# Mutations in a nanobody against a Leptospira cysteine-rich repeat domain protein

The target is a cysteine-rich repeat domain protein from Leptospira.

Target sequence: MKSFYFFTLIIPIYFAIDAAPKKEPPLGLCQKEIGTFCQDRNILNQLMECLKKDESRLSSSCKHQLGSLIEEFKTKMESCKDDRAKFCRWVVPGGGRIIKCLKDRETEISTFCKETLKELYKPLN

Starting nanobody (numbered sequentially, like the target): QVQLQESGGGLVQAGGSLRLSCAASGSTGIFPSMGWYRQAPGKQREFVAISYIVGIYYAGSVKGRFTISRDNAKNTVYLQMNSLEPEDTAVYYCNVARNFRSYWGQGTQVTVSA

Computed backbone of the complex, before any changes:
Amino acid sequence: MKSFYFFTLIIPIYFAIDAAPKKEPPLGLCQKEIGTFCQDRNILNQLMECLKKDESRLSSSCKHQLGSLIEEFKTKMESCKDDRAKFCRWVVPGGGRIIKCLKDRETEISTFCKETLKELYKPLN
Amino acid sequence: QVQLQESGGGLVQAGGSLRLSCAASGSTGIFPSMGWYRQAPGKQREFVAISYIVGIYYAGSVKGRFTISRDNAKNTVYLQMNSLEPEDTAVYYCNVARNFRSYWGQGTQVTVSA
């Protein structure tokens, strides 16, 4: 029966399509915490700052996922080192003050620094 | 796009060992973090181990028994699991971070029999 073999070959192809790895939104393991005390934050930087403020309330999984983003942030903010020294030298560290200073100077800072800030201020949805 | 290939799961008796591997492709450069999470039936996905660029951290329940390592040239993270216990039974997921996004593998089953 020739049509039986044709139908069998098609079925395995369909199941292979669903095997691809899946992405999750940033901080997907923090959804409970976000919904509980950070629900009004829709920018990645704001969300990271909100969760870090109450680190003791985070589950271990959320804390370490947040830690991953903080490590990437620290690494990428090195691209802003010269811009910070030039435009934001006297800004007191903490509370996102240096980031805000650099963002307020978006048209004057280097391309690498601007690209880093763009990712941090991207809407989550 | 980042793609993840996990391997090394299986069935093992209590006290045994397994080594998990996760190869990341579709991106250049060093991942800021590569790590392992696990999910037992009916439970939420929980942290197991993570390797940042600087620093390695473990869940308390696996500290001293599990070792995470990474090969940045191959963009591969490993989990050496020794002295396995039945409560280590779960689907183990590789996780990597890139460009402020989180990527997950499909998971590999680890089953530890008494």

All structures and binding effects described here are predicted by computation, and none has been measured.

## Trial 1: Lysine in place of Tyr103

The starting nanobody is the first reference, the running best against which a mutation is judged. The model cannot place it reliably on the target, so the partners of its CDR3 residue Tyr103 are unknown. With lysine here, predicted binding is essentially unchanged. The placement stays uncertain, and tyrosine is kept.

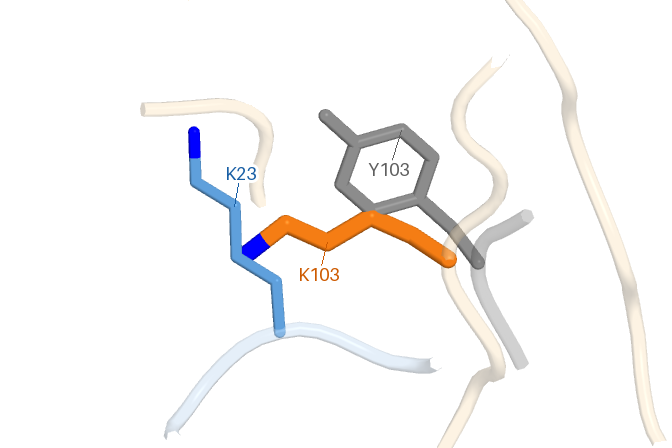
Lysine (orange) in place of the binder's Tyr103 (gray), with target Lys23 (blue). Each close-up shows one of several predicted models, with close polar atoms joined by dashes; some don't hold up in repeat predictions, and the text doesn't count them.

## Trial 2: Valine in place of Phe100

The binder's Phe100, also in CDR3, likewise has no assignable contacts. The valine variant is less likely to bind, by the model, and is set aside. Neither design has a dependable pose to explain the difference.

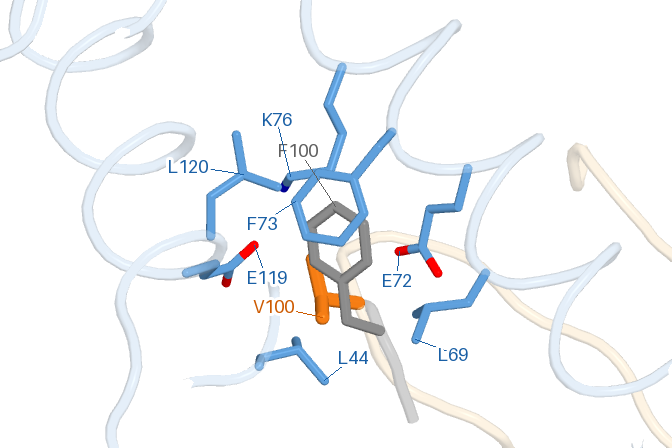
Valine in place of Phe100, with target residues including Leu44, Phe73 and Leu120.

## Trial 3: Asparagine in place of Ala97

A polar amide replaces the methyl group of Ala97, a CDR3 residue whose contacts are also undefined. The variant is far more likely to bind, by the model, and becomes the reference.

The nanobody now takes a definite position, with its Asn97 hydrogen-bonding to target Ser68 and resting against Leu69. The amide probably helps fix the loop on this target helix through a bond that alanine's side chain cannot make.

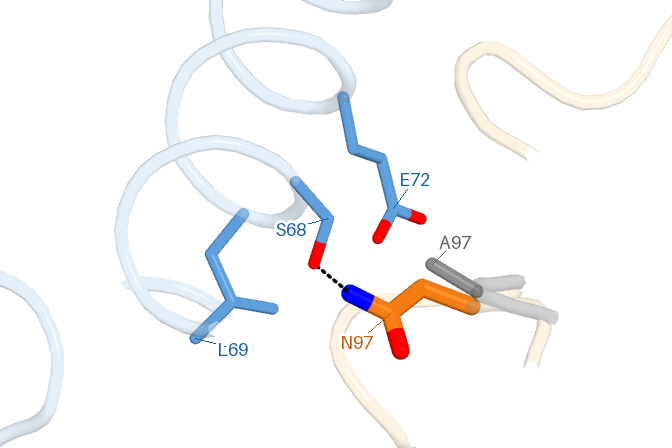
Asparagine in place of Ala97, with target Ser68, Leu69 and Glu72.

## Trial 4: Histidine in place of Tyr52

In CDR2, Tyr52 lies against Gly67, Ser68 and Glu71 of the target helix. Histidine here is predicted to make the nanobody bind more weakly, so tyrosine stays.

The smaller ring keeps Ser68 and Glu71 but misses Gly67, and the binder's Pro32, Ser33 and Asn97 lose packing too. Glycine leaves a shallow patch on a helix, which tyrosine's broader ring may cover better.

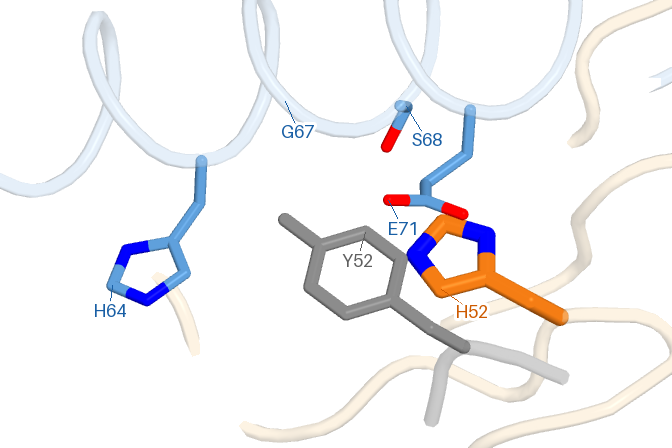
Histidine in place of Tyr52, with target His64, Gly67, Ser68 and Glu71.

## Trial 5: Phenylalanine in place of Tyr52 and valine in place of Ile53

Two CDR2 residues are trimmed: Tyr52, which covers target Gly67, Ser68 and Glu71, and Ile53, which only grazes Glu71 and Thr75. The result is expected to be a weaker binder and is not kept.

Phe52 retains the tyrosine's packing partners, while Val53 makes no lasting contact. The missing hydroxyl, the shorter neighbour or both could be responsible.

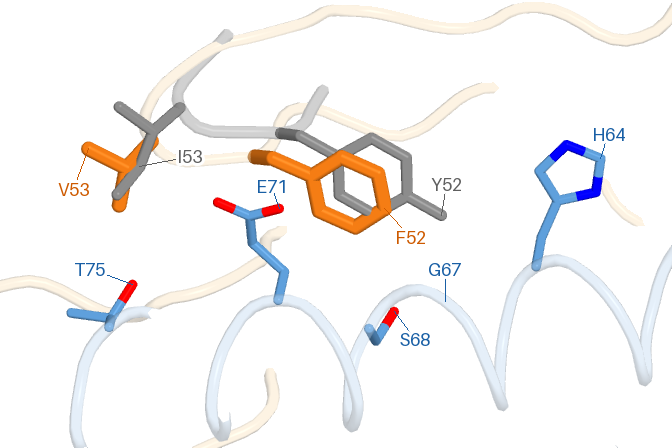
Phenylalanine in place of Tyr52 and valine in place of Ile53, with target residues including Gly67, Glu71 and Thr75.

## Trial 6: Leucine in place of Tyr52 and aspartate in place of Tyr103

The binder's Tyr52 sits on target Gly67, Ser68 and Glu71, whereas its Tyr103 just brushes Lys22. By the model, the double mutant is much less likely to bind, and the reference stands.

No reliable pose remains. Losing the aromatic ring on the helix is a plausible cause, but the added negative charge may also contribute.

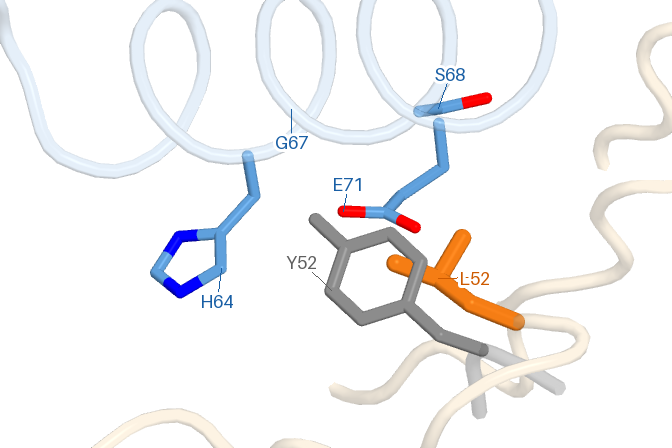
Leucine in place of Tyr52, with target His64, Gly67, Ser68 and Glu71.

## Trial 7: Phenylalanine in place of Ser102

Ser102 in CDR3 makes only glancing contact with target Gln65 and the loop from Lys22 to Pro26. With phenylalanine, the nanobody is predicted to bind far more tightly, and the mutation joins Asn97 in the reference.

The ring settles against target Gln65, Ser68 and Leu69. The binder's Asn97 gives up Leu69, packs against Ser68, and gains hydrogen bonds to the Ser68 backbone and Glu72. Burying a large nonpolar surface, together with these bonds, apparently outweighs a lost salt bridge between framework Arg45 and target Glu24.

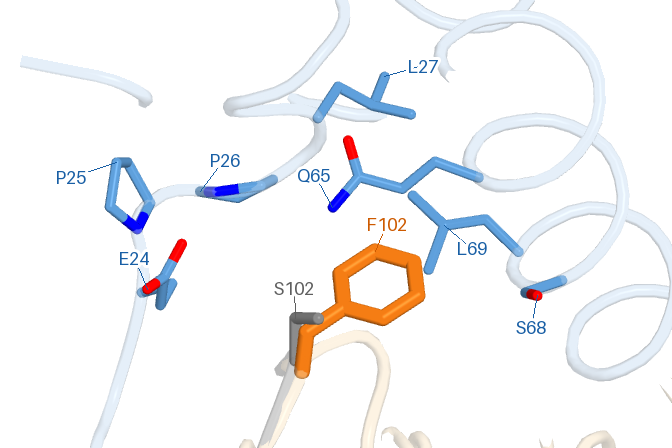
Phenylalanine in place of Ser102, with target residues including Pro26, Gln65, Ser68 and Leu69.

## Trial 8: Glutamate in place of Phe100 and leucine in place of Arg101

The binder's Phe100 now nestles among target Leu44, Glu72, Phe73, Lys76, Glu119 and Leu120, with a backbone hydrogen bond to Glu72. Its neighbour Arg101 forms a salt bridge with Glu119, though it lies near the positive Lys122. Replacing both is expected to give a much weaker binder, and neither mutation is retained.

Glu100 pairs with target Lys76 but sits close to the acidic Glu72 and Glu119, and no longer reaches Leu44 or Leu120. Leu101 merely skims the target's Lys23 to Pro25. Repulsion, reduced nonpolar packing and the lost arginine bridge may all contribute, despite contacts gained elsewhere.

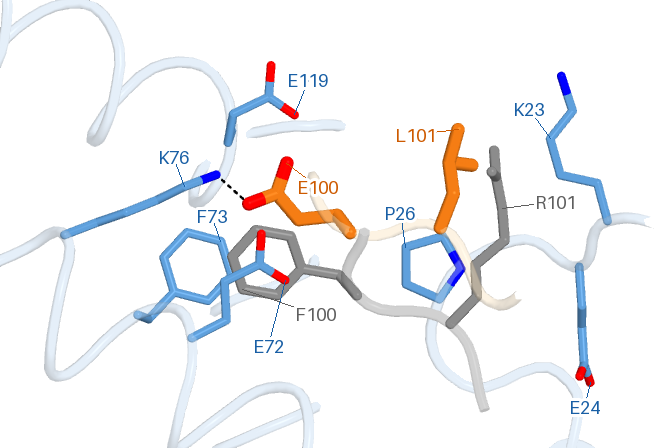
Glutamate in place of Phe100 and leucine in place of Arg101, with target residues including Glu24, Glu72, Lys76 and Glu119.

## Trial 9: Threonine in place of Phe100 and glutamine in place of Tyr103

In CDR3, Phe100 occupies the target pocket around Leu44, Phe73 and Leu120, while Tyr103 lightly touches Lys22 and Lys23. The model finds this variant far less likely to bind, so it is dropped.

It cannot be positioned with confidence. Threonine may be too short to fill the pocket, although the two mutations are not separated here.

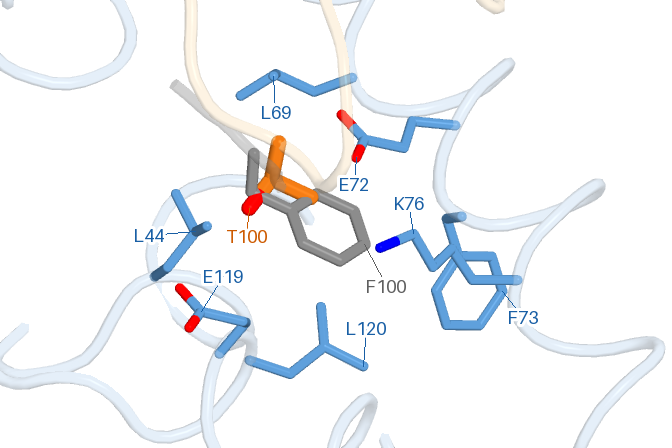
Threonine in place of Phe100, overlaid on the reference pose, with target residues including Leu44, Phe73 and Leu120.

## Trial 10: Glutamine in place of Phe100

This time the binder's Phe100 changes alone, exchanging the ring that contacts target Leu44, Phe73 and Leu120 for a flexible amide. Binding becomes much less likely, by the model, and phenylalanine stays.

The variant has no trustworthy pose, which suggests that this reference depends on the ring's packing to hold its position.

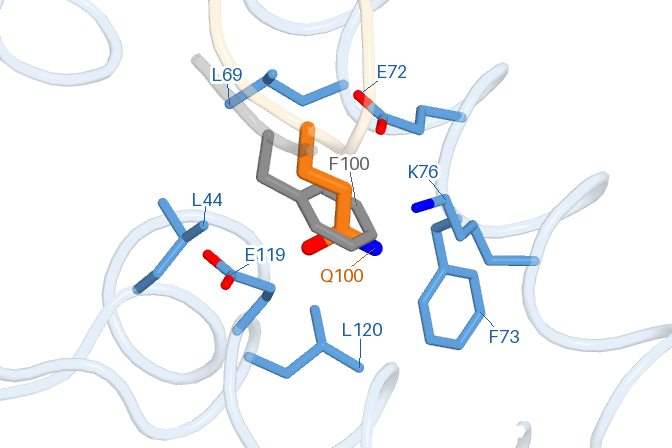
Glutamine in place of Phe100, overlaid on the reference pose, with target residues including Leu44, Glu72, Phe73 and Glu119.

## Trial 11: Threonine in place of Ile30

Ile30, in CDR1, has no persistent contact with the target. The threonine variant is predicted to bind about as tightly as the reference, which is retained.

Thr30 also stays clear of the target, probably explaining the tolerance. The salt bridge from binder Arg101 to target Glu119 disappears without evident cost.

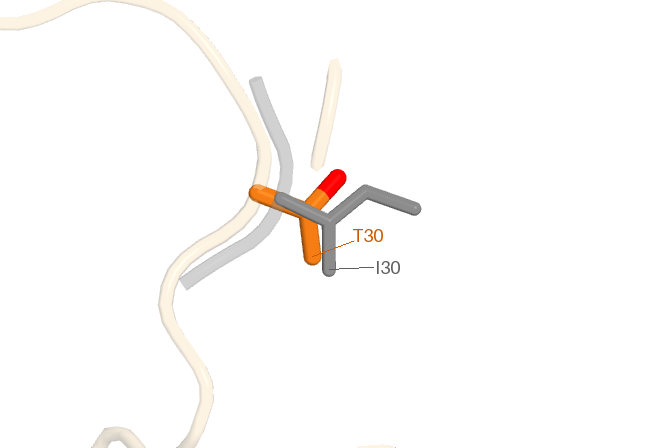
Threonine in place of Ile30, with no target residue near enough to be drawn.

## Trial 12: Tyrosine in place of Pro32 and methionine in place of Phe100

Pro32 in CDR1 leans on target Glu71 and Glu72, and the binder's Phe100 fills the pocket beside Phe73. Together the mutations are predicted to weaken binding, and both are discarded.

Tyr32 extends to target Thr75 and Lys76, while Met100 stays in the pocket and adds Met48, Leu69 and Lys122 as partners. However, the binder loses Tyr52's packing against Glu71, Asn97's bond to the Ser68 backbone and Arg101's salt bridge. The new side chains may disturb the surrounding fit, but neither can be singled out.

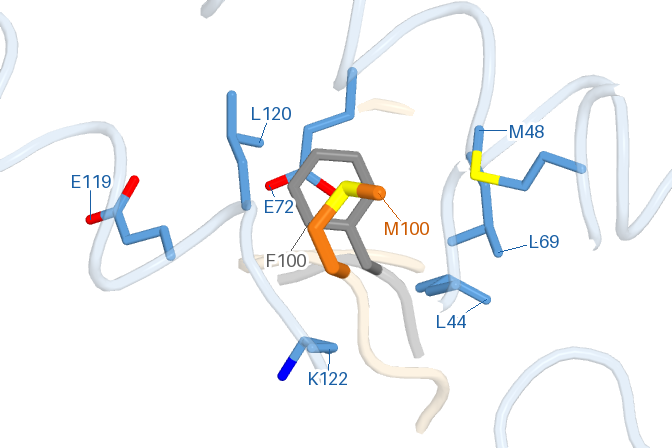
Methionine in place of Phe100, with target residues including Leu44, Met48, Leu69 and Leu120.

## Trial 13: Leucine in place of Tyr103

The binder's Tyr103 has only marginal contact with target Lys22 and Lys23. Leucine leaves the expected binding strength about level, and the reference is unchanged.

Leu103 finds no steady partner. As with lysine earlier, the result suggests that this position contributes little.

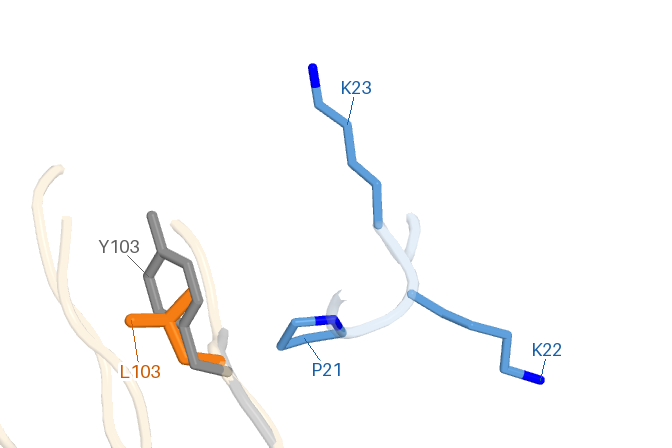
Leucine in place of Tyr103, with target Pro21, Lys22 and Lys23.

## Trial 14: Serine in place of Phe100

A small polar residue replaces the CDR3 ring lodged against target Leu44, Phe73 and Leu120. This nanobody is far less likely to bind, by the model, and is not carried forward.

Its placement becomes uncertain. Serine presumably leaves the pocket largely empty, with nothing elsewhere to compensate.

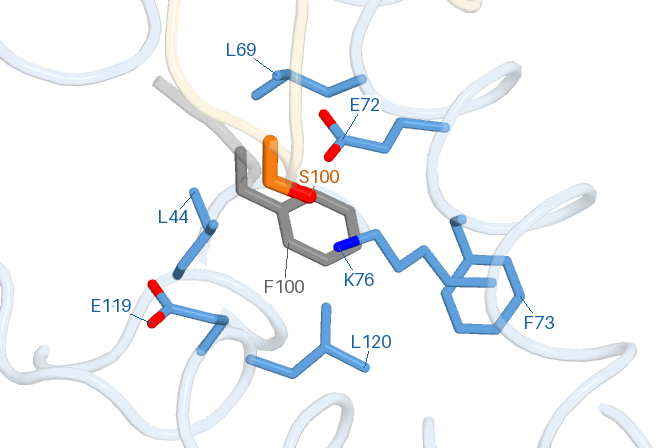
Serine in place of Phe100, overlaid on the reference pose, with target residues including Leu44, Phe73 and Leu120.

## Trial 15: Serine in place of Val54 and glutamine in place of Phe100

Val54 in CDR2 makes no sustained target contact, while Phe100 in CDR3 occupies the pocket bordered by target Glu72 and Glu119. The double mutant is predicted to bind more tightly and becomes the reference.

Ser54 hydrogen-bonds to target Glu71 through both side chain and backbone, and the backbone of binder Ile53 joins in. Gln100 lies against target Leu44, Leu69 and Phe73, keeps the backbone bond to Glu72, and adds side-chain bonds to Glu72 and Glu119. The binder's Phe47 and Tyr52 gain packing, while Arg101 loses its salt bridge.

Since glutamine alone is strongly unfavorable in trial 10, Ser54 accounts for the reversal. It probably secures CDR2 well enough for glutamine to settle between the pocket's acidic residues. Whether glutamine surpasses phenylalanine once Ser54 is present is untested.

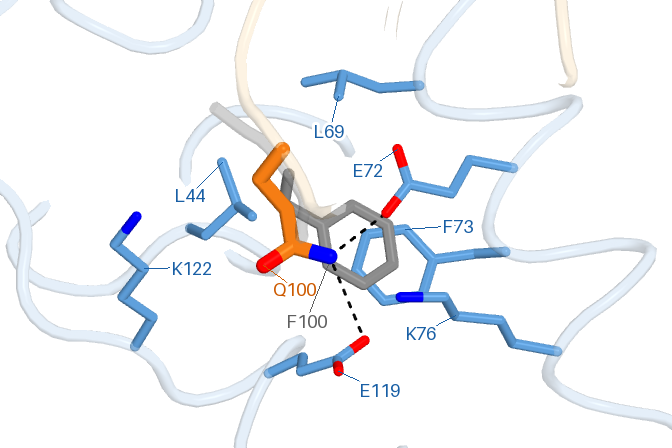
Glutamine in place of Phe100, with target residues including Leu44, Leu69, Glu72, Phe73 and Glu119.

## Trial 16: Histidine in place of Tyr52

In the new reference, the binder's Tyr52 hydrogen-bonds to the backbone of target His64 as well as covering Gly67, Ser68 and Glu71. With histidine, the model rates binding as far less likely, and tyrosine remains.

No dependable pose emerges. The shorter side chain probably cannot supply both the packing and the bond to His64, in keeping with the smaller setback in trial 4.

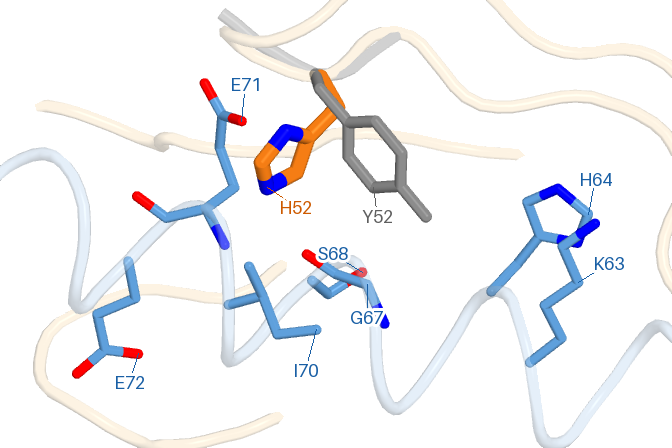
Histidine in place of Tyr52, overlaid on the reference pose, with target residues including His64, Gly67, Ser68 and Glu71.

## The final design and what the predictions favor

The best design comes from trial 15 and is far more likely to bind than the start, by the model. It carries serine in place of Val54, asparagine in place of Ala97, glutamine in place of Phe100 and phenylalanine in place of Ser102.

Final sequence: QVQLQESGGGLVQAGGSLRLSCAASGSTGIFPSMGWYRQAPGKQREFVAISYISGIYYAGSVKGRFTISRDNAKNTVYLQMNSLEPEDTAVYYCNVNRNQRFYWGQGTQVTVSA

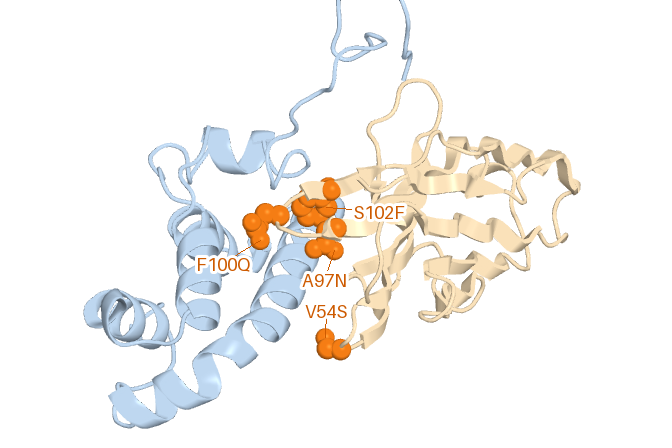
The final complex, with the target pale blue, the binder pale orange and the side chains that differ from the start as orange spheres.

The predictions favor a binder that follows the target helix from Ser60 to Lys76, covering it with aromatic rings and offering hydrogen-bond donors to its glutamates. The binder's Tyr52 suits the patch around Gly67, and its Phe102 suits Gln65, Ser68 and Leu69. Among the donors, Ser54 engages target Glu71, while Asn97 links Ser68 and Glu72. The binder's Ser33, Tyr37, Phe47, Tyr57, Asn99 and Trp104 also make contact, though their preferences are untested.

Binder position 100 favors a side chain large enough to reach target Leu44 and Phe73: phenylalanine, or glutamine when Ser54 accompanies it. Positions 30 and 103 appear tolerant of change. The predictions argue against replacing Tyr52, against short residues or unsupported glutamine at position 100, and probably against a negative charge there, between target Glu72 and Glu119.